Tuning a helical minibinder against a DUF551 protein

The target is a DUF551 domain-containing protein. The site of interest consists largely of loops rich in proline and isoleucine, flanked by strands bearing aromatic residues. All structures here are computed, and each effect comes from comparing predicted interfaces, not from measurement.

Target sequence: MKLKDIVSQLANRMNQPHVIEVYLRQVYAKGFVDGTKQSPWISVKDRVPIPIIEAIDGNEYGSIDVLGAIQNSYGDYDYYICRYWGYNKEYRWENGITPDYWMPIPKFN

Starting binder, 78 residues: MSEEKALIRGRFLLEGAEQAKNILESPDPSEVNRDYARELAEELKRALRKVPAISPEVAELKREVERVLRKAERLLAQ

In silico complex, binder last:
Amino acid sequence: MKLKDIVSQLANRMNQPHVIEVYLRQVYAKGFVDGTKQSPWISVKDRVPIPIIEAIDGNEYGSIDVLGAIQNSYGDYDYYICRYWGYNKEYRWENGITPDYWMPIPKFN
Amino acid sequence: MSEEKALIRGRFLLEGAEQAKNILESPDPSEVNRDYARELAEELKRALRKVPAISPEVAELKREVERVLRKAERLLAQ
């Protein structure tokens, strides 16, 4: 869903606060379109989140959780919580969910 | 921790430190990405304390990670 469409849907649904909350979450996940000078989305071709957090079993390391975006067959993006794992030069995305872009999960405060 | 595991771990931590620094060196980084780099640097310091300096090679690797983290912290202070 594009930001302009989200804004239009909010304007049409001003008296439905839980619907507004869902659309604001989508705007926030797209990352600061009006509040930043640069997109927070990082291409996996440029960088991947680094697996620095030791798993309980000590045999592999995981990244922090990130928000991932995968382009679908319609040219839009689907969004997933993704995590990158590594040990001894063997790297993988958790559950095989391999995003095209990722960003940190925003904190609400 | 064996020397081999300490070297492998130290190299991951160096990659993390470089990622934090590179994000902060980007032109006009978003506040979300700056917050990520800050949290990453904090986790890296915690993780680095868990890597024992059991050989000169490991100790040198740990110093390199610390050097890159200091660069990232200076950028965060701007």
């Amino acid at each position: 869903m594009k930001l302009k469409d989200i804004v239009s849907q909010l304007a049409n649904r001003m008296n439905q606060p839980h619907v507004i909350e869902v659309y604001l979450r989508q705007v926030y996940a797209k990352g600061f379109v009006d509040g930043t000078k640069q997109s927070p989305w990082i291409s996996v071709k440029d960088r991947v989140p680094i697996p620095i957090i030791e798993a309980i079993d000590g045999n592999e390391y995981g990244s922090i959780d990130v928000l991932g975006a995968i382009q679908n067959s319609y040219g839009d993006y689907d969004y997933y919580i993704c995590r990158y794992w590594g040990y001894n030069k063997e790297y993988r995305w958790e559950n095989g969910i391999t995003p095209d872009y990722w960003m940190p999960i925003p904190k609400f405060n | 921790m064996s020397e081999e595991k300490a070297l492998i771990r130290g190299r991951f931590l160096l990659e993390g430190a470089e990622q934090a620094k590179n994000i902060l060196e980007s032109p006009d980084p978003s506040e979300v990405n700056r917050d990520y780099a800050r949290e990453l640097a904090e986790e890296l310091k915690r993780a680095l304390r868990k890597v024992p300096a059991i050989s000169p090679e490991v100790a040198e690797l740990k110093r390199e990670v610390e050097r890159v983290l200091r660069k990232a912290e200076r950028l965060l202070a701007q």

Each variant is built on and compared with the baseline, the best design so far. Target residues are labelled as such; all others belong to the binder.

The first variant combines F12→L in helix 1 with Y36→E and L40→M in helix 2. The starting design has no reliable placement on the target, so the original contacts are unknown. In this binder, the mutations reduce predicted binding. The variant cannot be placed either, leaving no contacts to explain the loss.

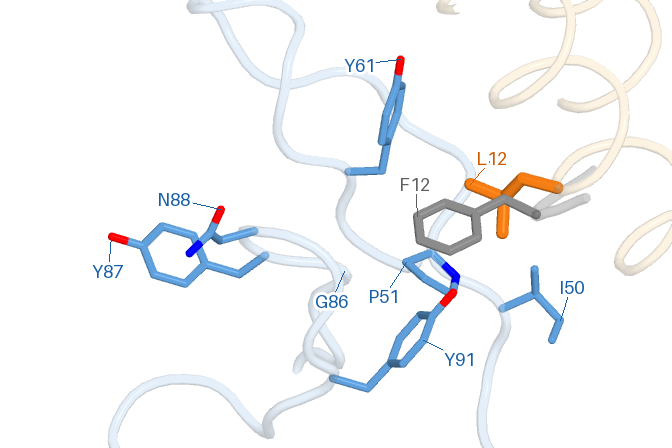
F12→L with target I50, P51, Y87 and Y91, showing the old side chain in gray, the new in orange and target residues in blue. Each close-up shows one of several predicted models, with close polar atoms joined by dashes; the text counts only contacts that most of the models share.

The next variant pairs S26→E in the loop with E43→L in helix 2, again with no known prior contacts. It is predicted to bind more tightly and becomes the baseline. A defined complex emerges, with E26 forming a salt bridge to target R47 and L43 resting against target I52. Either the charge pairing or the hydrophobic match could be responsible.

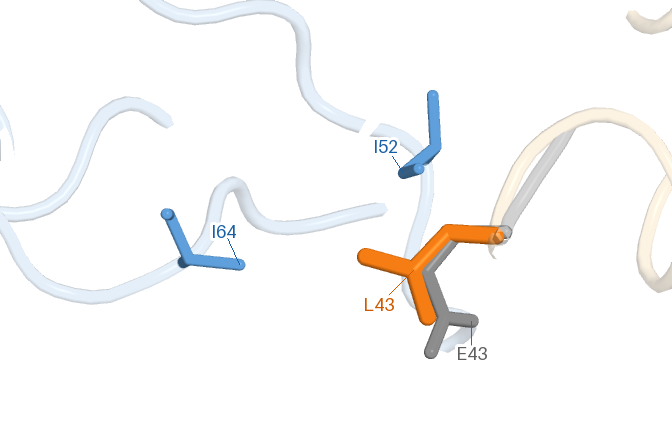
E43→L beside target I52 and I64.

In helix 1, F12→W, L13→F and G16→W all add bulk. F12 lies against target G86, Y87 and Y91, while L13 grazes target I52 and G16 grazes target I50. Predicted affinity decreases. The binder loses its defined placement, perhaps because this face of the helix cannot accommodate the larger rings.

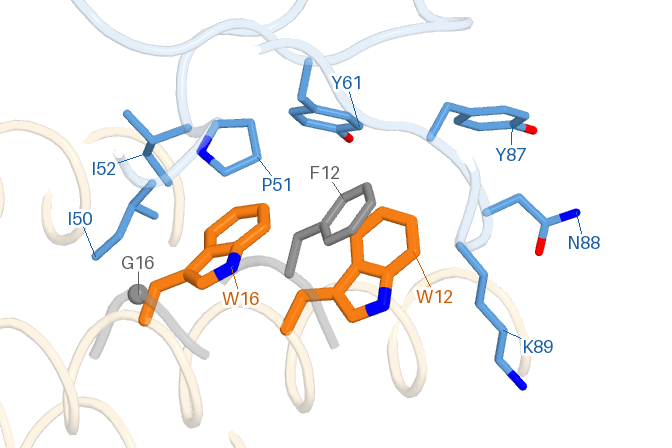
F12→W and G16→W with target I50, I52, Y61 and Y87.

L43→I shifts the branch point of a side chain touching target I52. The result is a large gain in predicted binding, and the mutation is kept. I43 meets target I64 as well as target I52, and N33 gains contact with target P104. Since the two side chains are equal in size, shape is the likely cause.

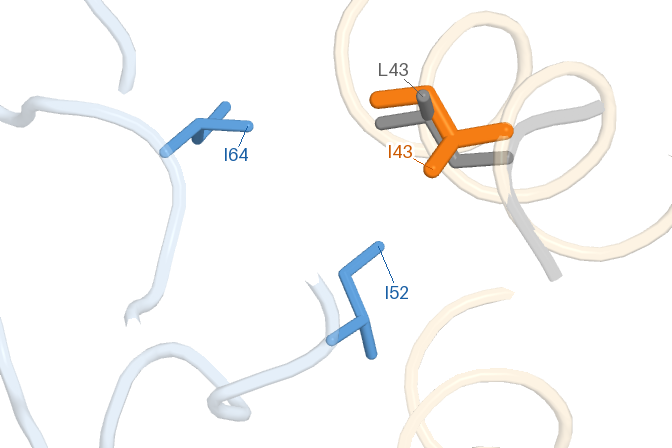
L43→I beside target I52 and I64.

S30→P alters a loop residue lying against target P40. This mutation greatly boosts predicted binding and joins the baseline. P30 contacts target Q38 and P40; elsewhere, V32 reaches target P106, L40 target I64, and I43 target I53. Proline restricts the backbone, and may thereby help seat helix 2, which follows it.

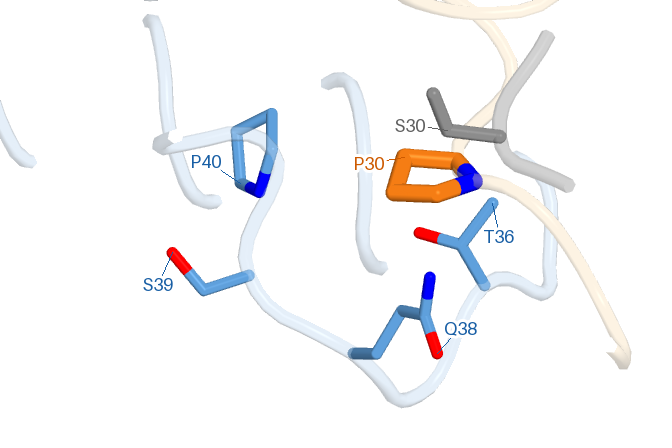
S30→P near target Q38, S39 and P40.

N33→Q lengthens a helix 2 residue that touches target P40 and P104 and hydrogen-bonds to the former's backbone. Binding is expected to be looser than the baseline's. Q33 keeps the hydrogen bond but trades packing against target P40 for target I42, and L40 leaves target I64. The extra methylene may nudge the helix out of position.

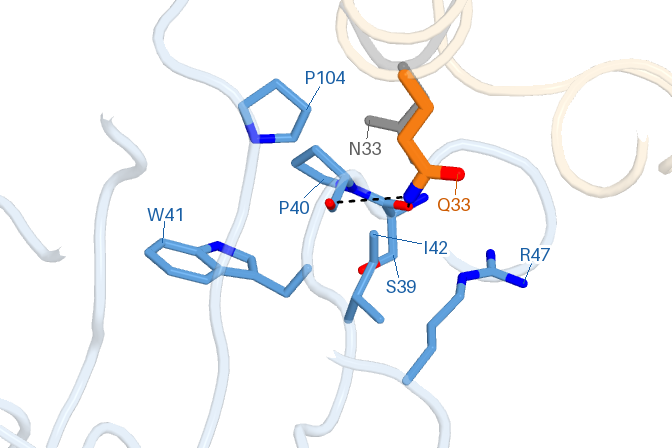
N33→Q among target P40, I42 and P104.

Another variant combines I8→M, E31→Q and I43→L. I8, in helix 1, touches target Y87 and N88, E31 in helix 2 has no steady partner, and I43 meets target I52, I53 and I64. Modelled affinity falls. M8 retains only target N88, L43 only target I52, and Q31 remains unengaged. Reversing the favorable change at position 43 probably contributes, though it is not isolated here.

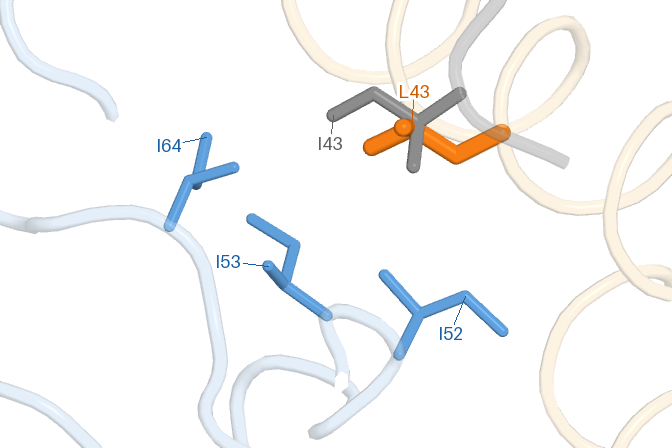
I43→L with target I52, I53 and I64.

I8→E puts a charge on the residue lying against target Y87 and N88. The predicted result is a loss of binding relative to the baseline. E8 only brushes target N88, and F12 shifts from target Y61, G86 and Y87 toward target I50 and I52. Both replacements of I8 lose target Y87, suggesting that isoleucine helps hold this end of the helix in place.

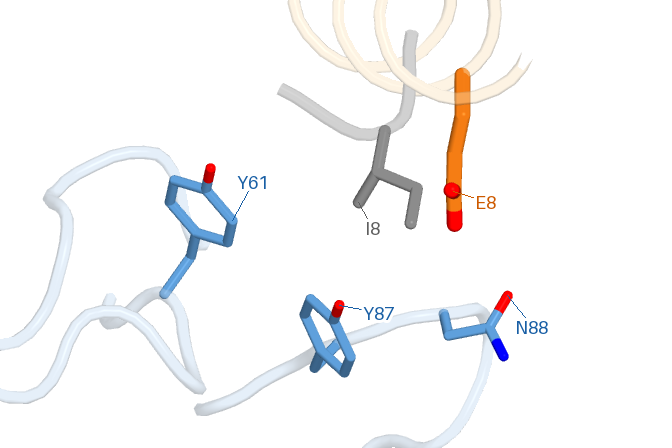
I8→E near target Y61, Y87 and N88.

E15→F replaces a helix 1 glutamate that leans on target I50. In this binder, it sharply reduces predicted binding. F15 still touches target I50, but I8 loses target Y87 and N88, and R9 loses its hydrogen bond to the backbone of target I52. The ring apparently displaces the helix, so a hydrophobic neighbor does not always call for a larger hydrophobic partner.

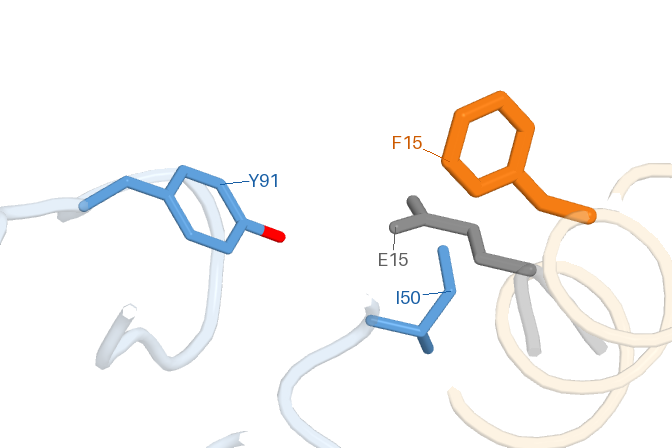
E15→F beside target I50 and Y91.

E15→I comes together with G16→W. E15 contacts target I50, and G16 lies just within reach of target I50 and I52. The prediction is for far looser binding. No reliable complex remains. Both variants containing W16 share this fate, which hints at crowding, although neither tests it alone.

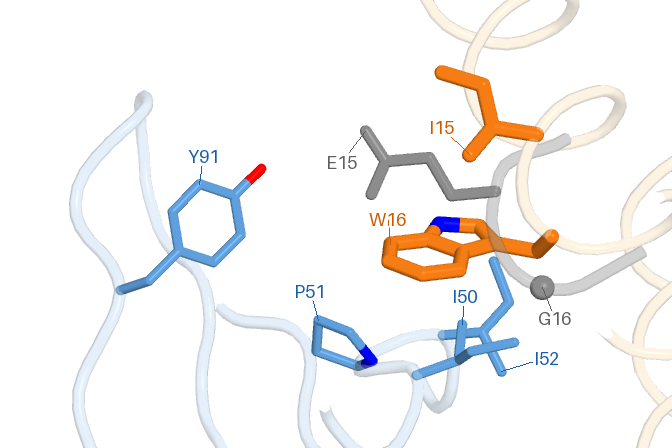
G16→W and E15→I with target I50, P51, I52 and Y91.

R11→S, F12→L and P30→W change helix 1 and the loop. R11 grazes target N88, F12 nestles among target P51, Y61, G86, Y87, N88 and Y91, and P30 meets target Q38 and P40. Computed affinity decreases. S11 has no steady partner, and L12 touches only target I50 and P51. W30 keeps its neighbors and adds a hydrogen bond to the backbone of target S39, but this apparently cannot offset the lost aromatic packing or loop rigidity.

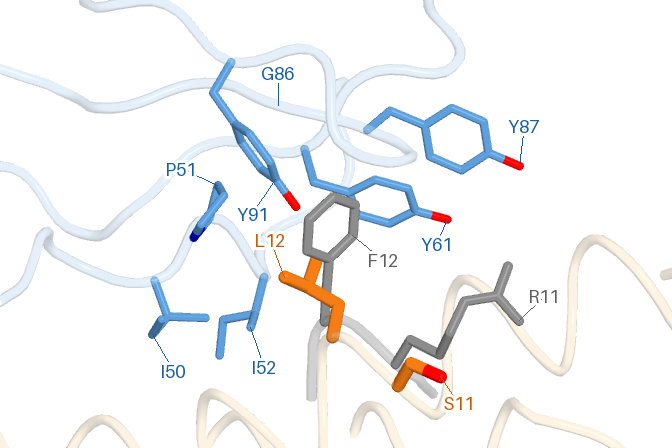
F12→L and R11→S with target I50, P51, Y61, Y87 and Y91.

N22→D in helix 1 accompanies V32→L and L40→V in helix 2. N22 has no steady contact, V32 touches target P40, P104 and P106, and L40 touches target I52 and I64. The result is a gain in predicted binding, and all three are carried forward. D22 lightly contacts target R47, against which I23 now settles, while L32 gives up target P104 and V40 gives up target I64. An acid near the arginine may help, but the contacts do not clearly explain the gain.

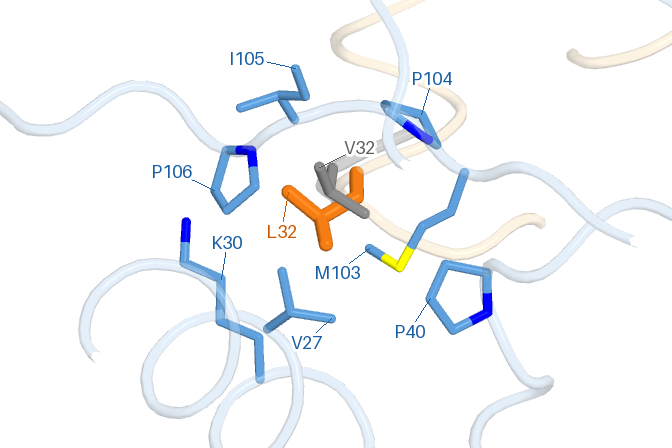
V32→L among target V27, P40, P104 and P106.

F12→Y, Q19→E and I23→F all lie in helix 1. F12 sits among the target's tyrosines, Q19 hydrogen-bonds to the backbone of target V48 and I50, and I23 touches target R47. Together they greatly reduce predicted binding. The binder can no longer be placed reliably. Glutamate cannot donate hydrogen bonds as glutamine does, which is one possible cause; a buried hydroxyl at 12 or extra bulk at 23 are others.

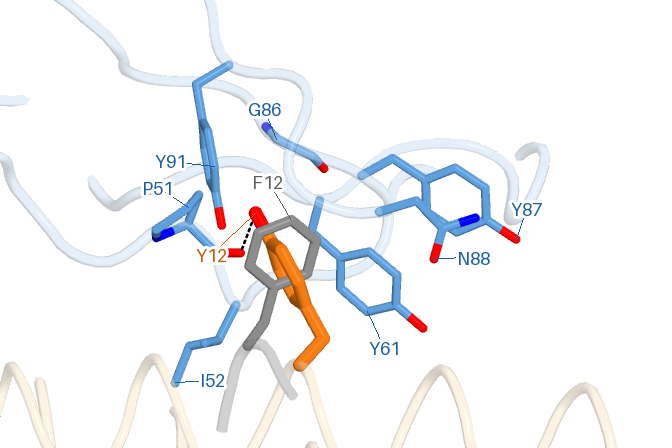
F12→Y among target P51, Y61, Y87 and Y91.

E26→D shortens the loop residue that forms a salt bridge with target R47. Predicted binding is about the same as for the baseline, which keeps E26. D26 preserves the bridge, and D22 gains a backbone hydrogen bond with target R47. Charge seems to matter more here than length.

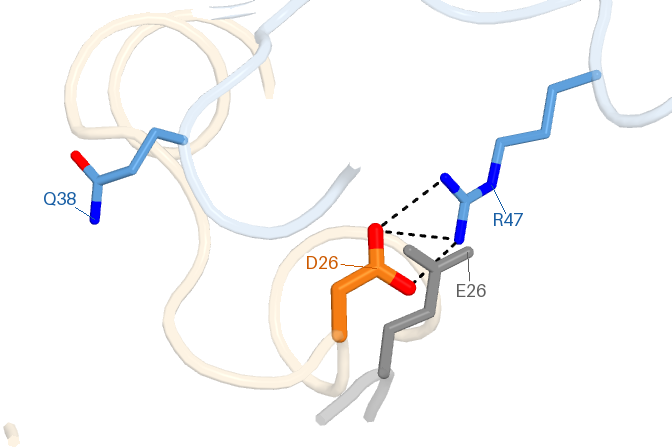
E26→D near target Q38 and R47.

Y36→R replaces a helix 2 ring resting on target I64, W102 and P104. Predicted affinity drops steeply. No dependable complex is found, probably because a flexible, charged side chain is a poor substitute for a ring on this nonpolar patch.

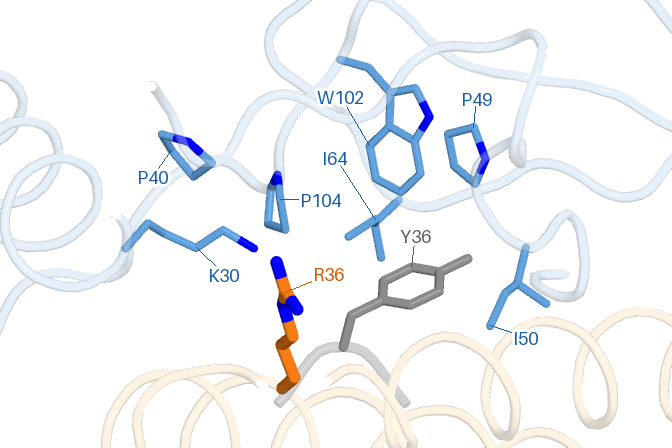
Y36→R with target I64, W102 and P104.

D22→T, D28→G and L32→M span the loop and its flanks. D22 brushes target R47, D28 brushes target T36 and Q38, and L32 contacts target P40 and P106. The result is a large loss in predicted binding. With no reliable placement the cause is unclear, though lost negative charge and a more flexible loop are candidates.

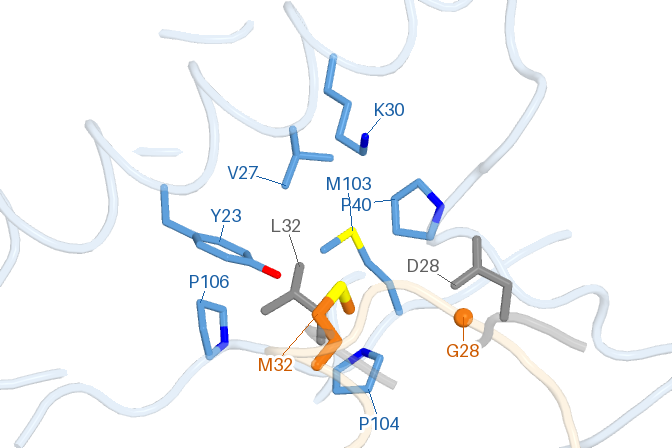
L32→M and D28→G with target V27, P40, P104 and P106.

The best design overall carries N22→D, S26→E, S30→P, V32→L, L40→V and E43→I. It has a confidently modelled interface and is predicted to bind far better than the start.

Final sequence: MSEEKALIRGRFLLEGAEQAKDILEEPDPPELNRDYAREVAEILKRALRKVPAISPEVAELKREVERVLRKAERLLAQ

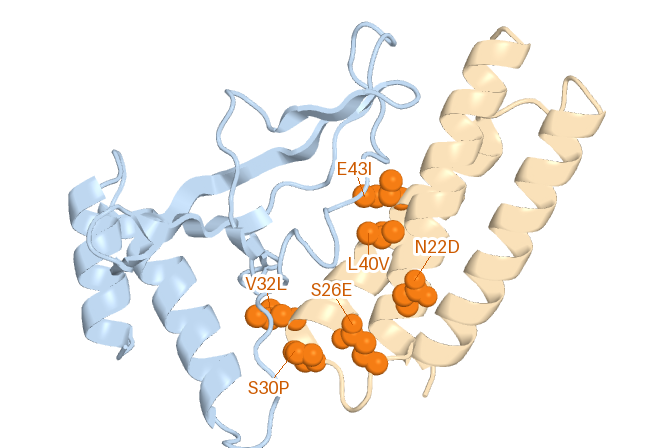
The final complex, with the target pale blue, the binder pale orange and side chains that differ from the start as orange spheres.

The predictions favor a binder with closely fitted hydrophobic side chains on both helices. Helix 1 offers isoleucine at 8 to target Y87 and phenylalanine at 12 to target Y61, Y87 and Y91. Helix 2 offers tyrosine at 36 to target I64, W102 and P104, and isoleucine at 43 to target I52, I53 and I64. Between them, the favored loop has proline at 30 and an acid at 26 facing target R47, while R9 and Q19 hydrogen-bond to the target's backbone.

The predictions disfavor glutamate at 8, phenylalanine at 15, glutamine at 33 and arginine at 36. Less certainly, because these mutations appear only in combination, they also argue against replacing F12 or Q19, or adding bulk at G16.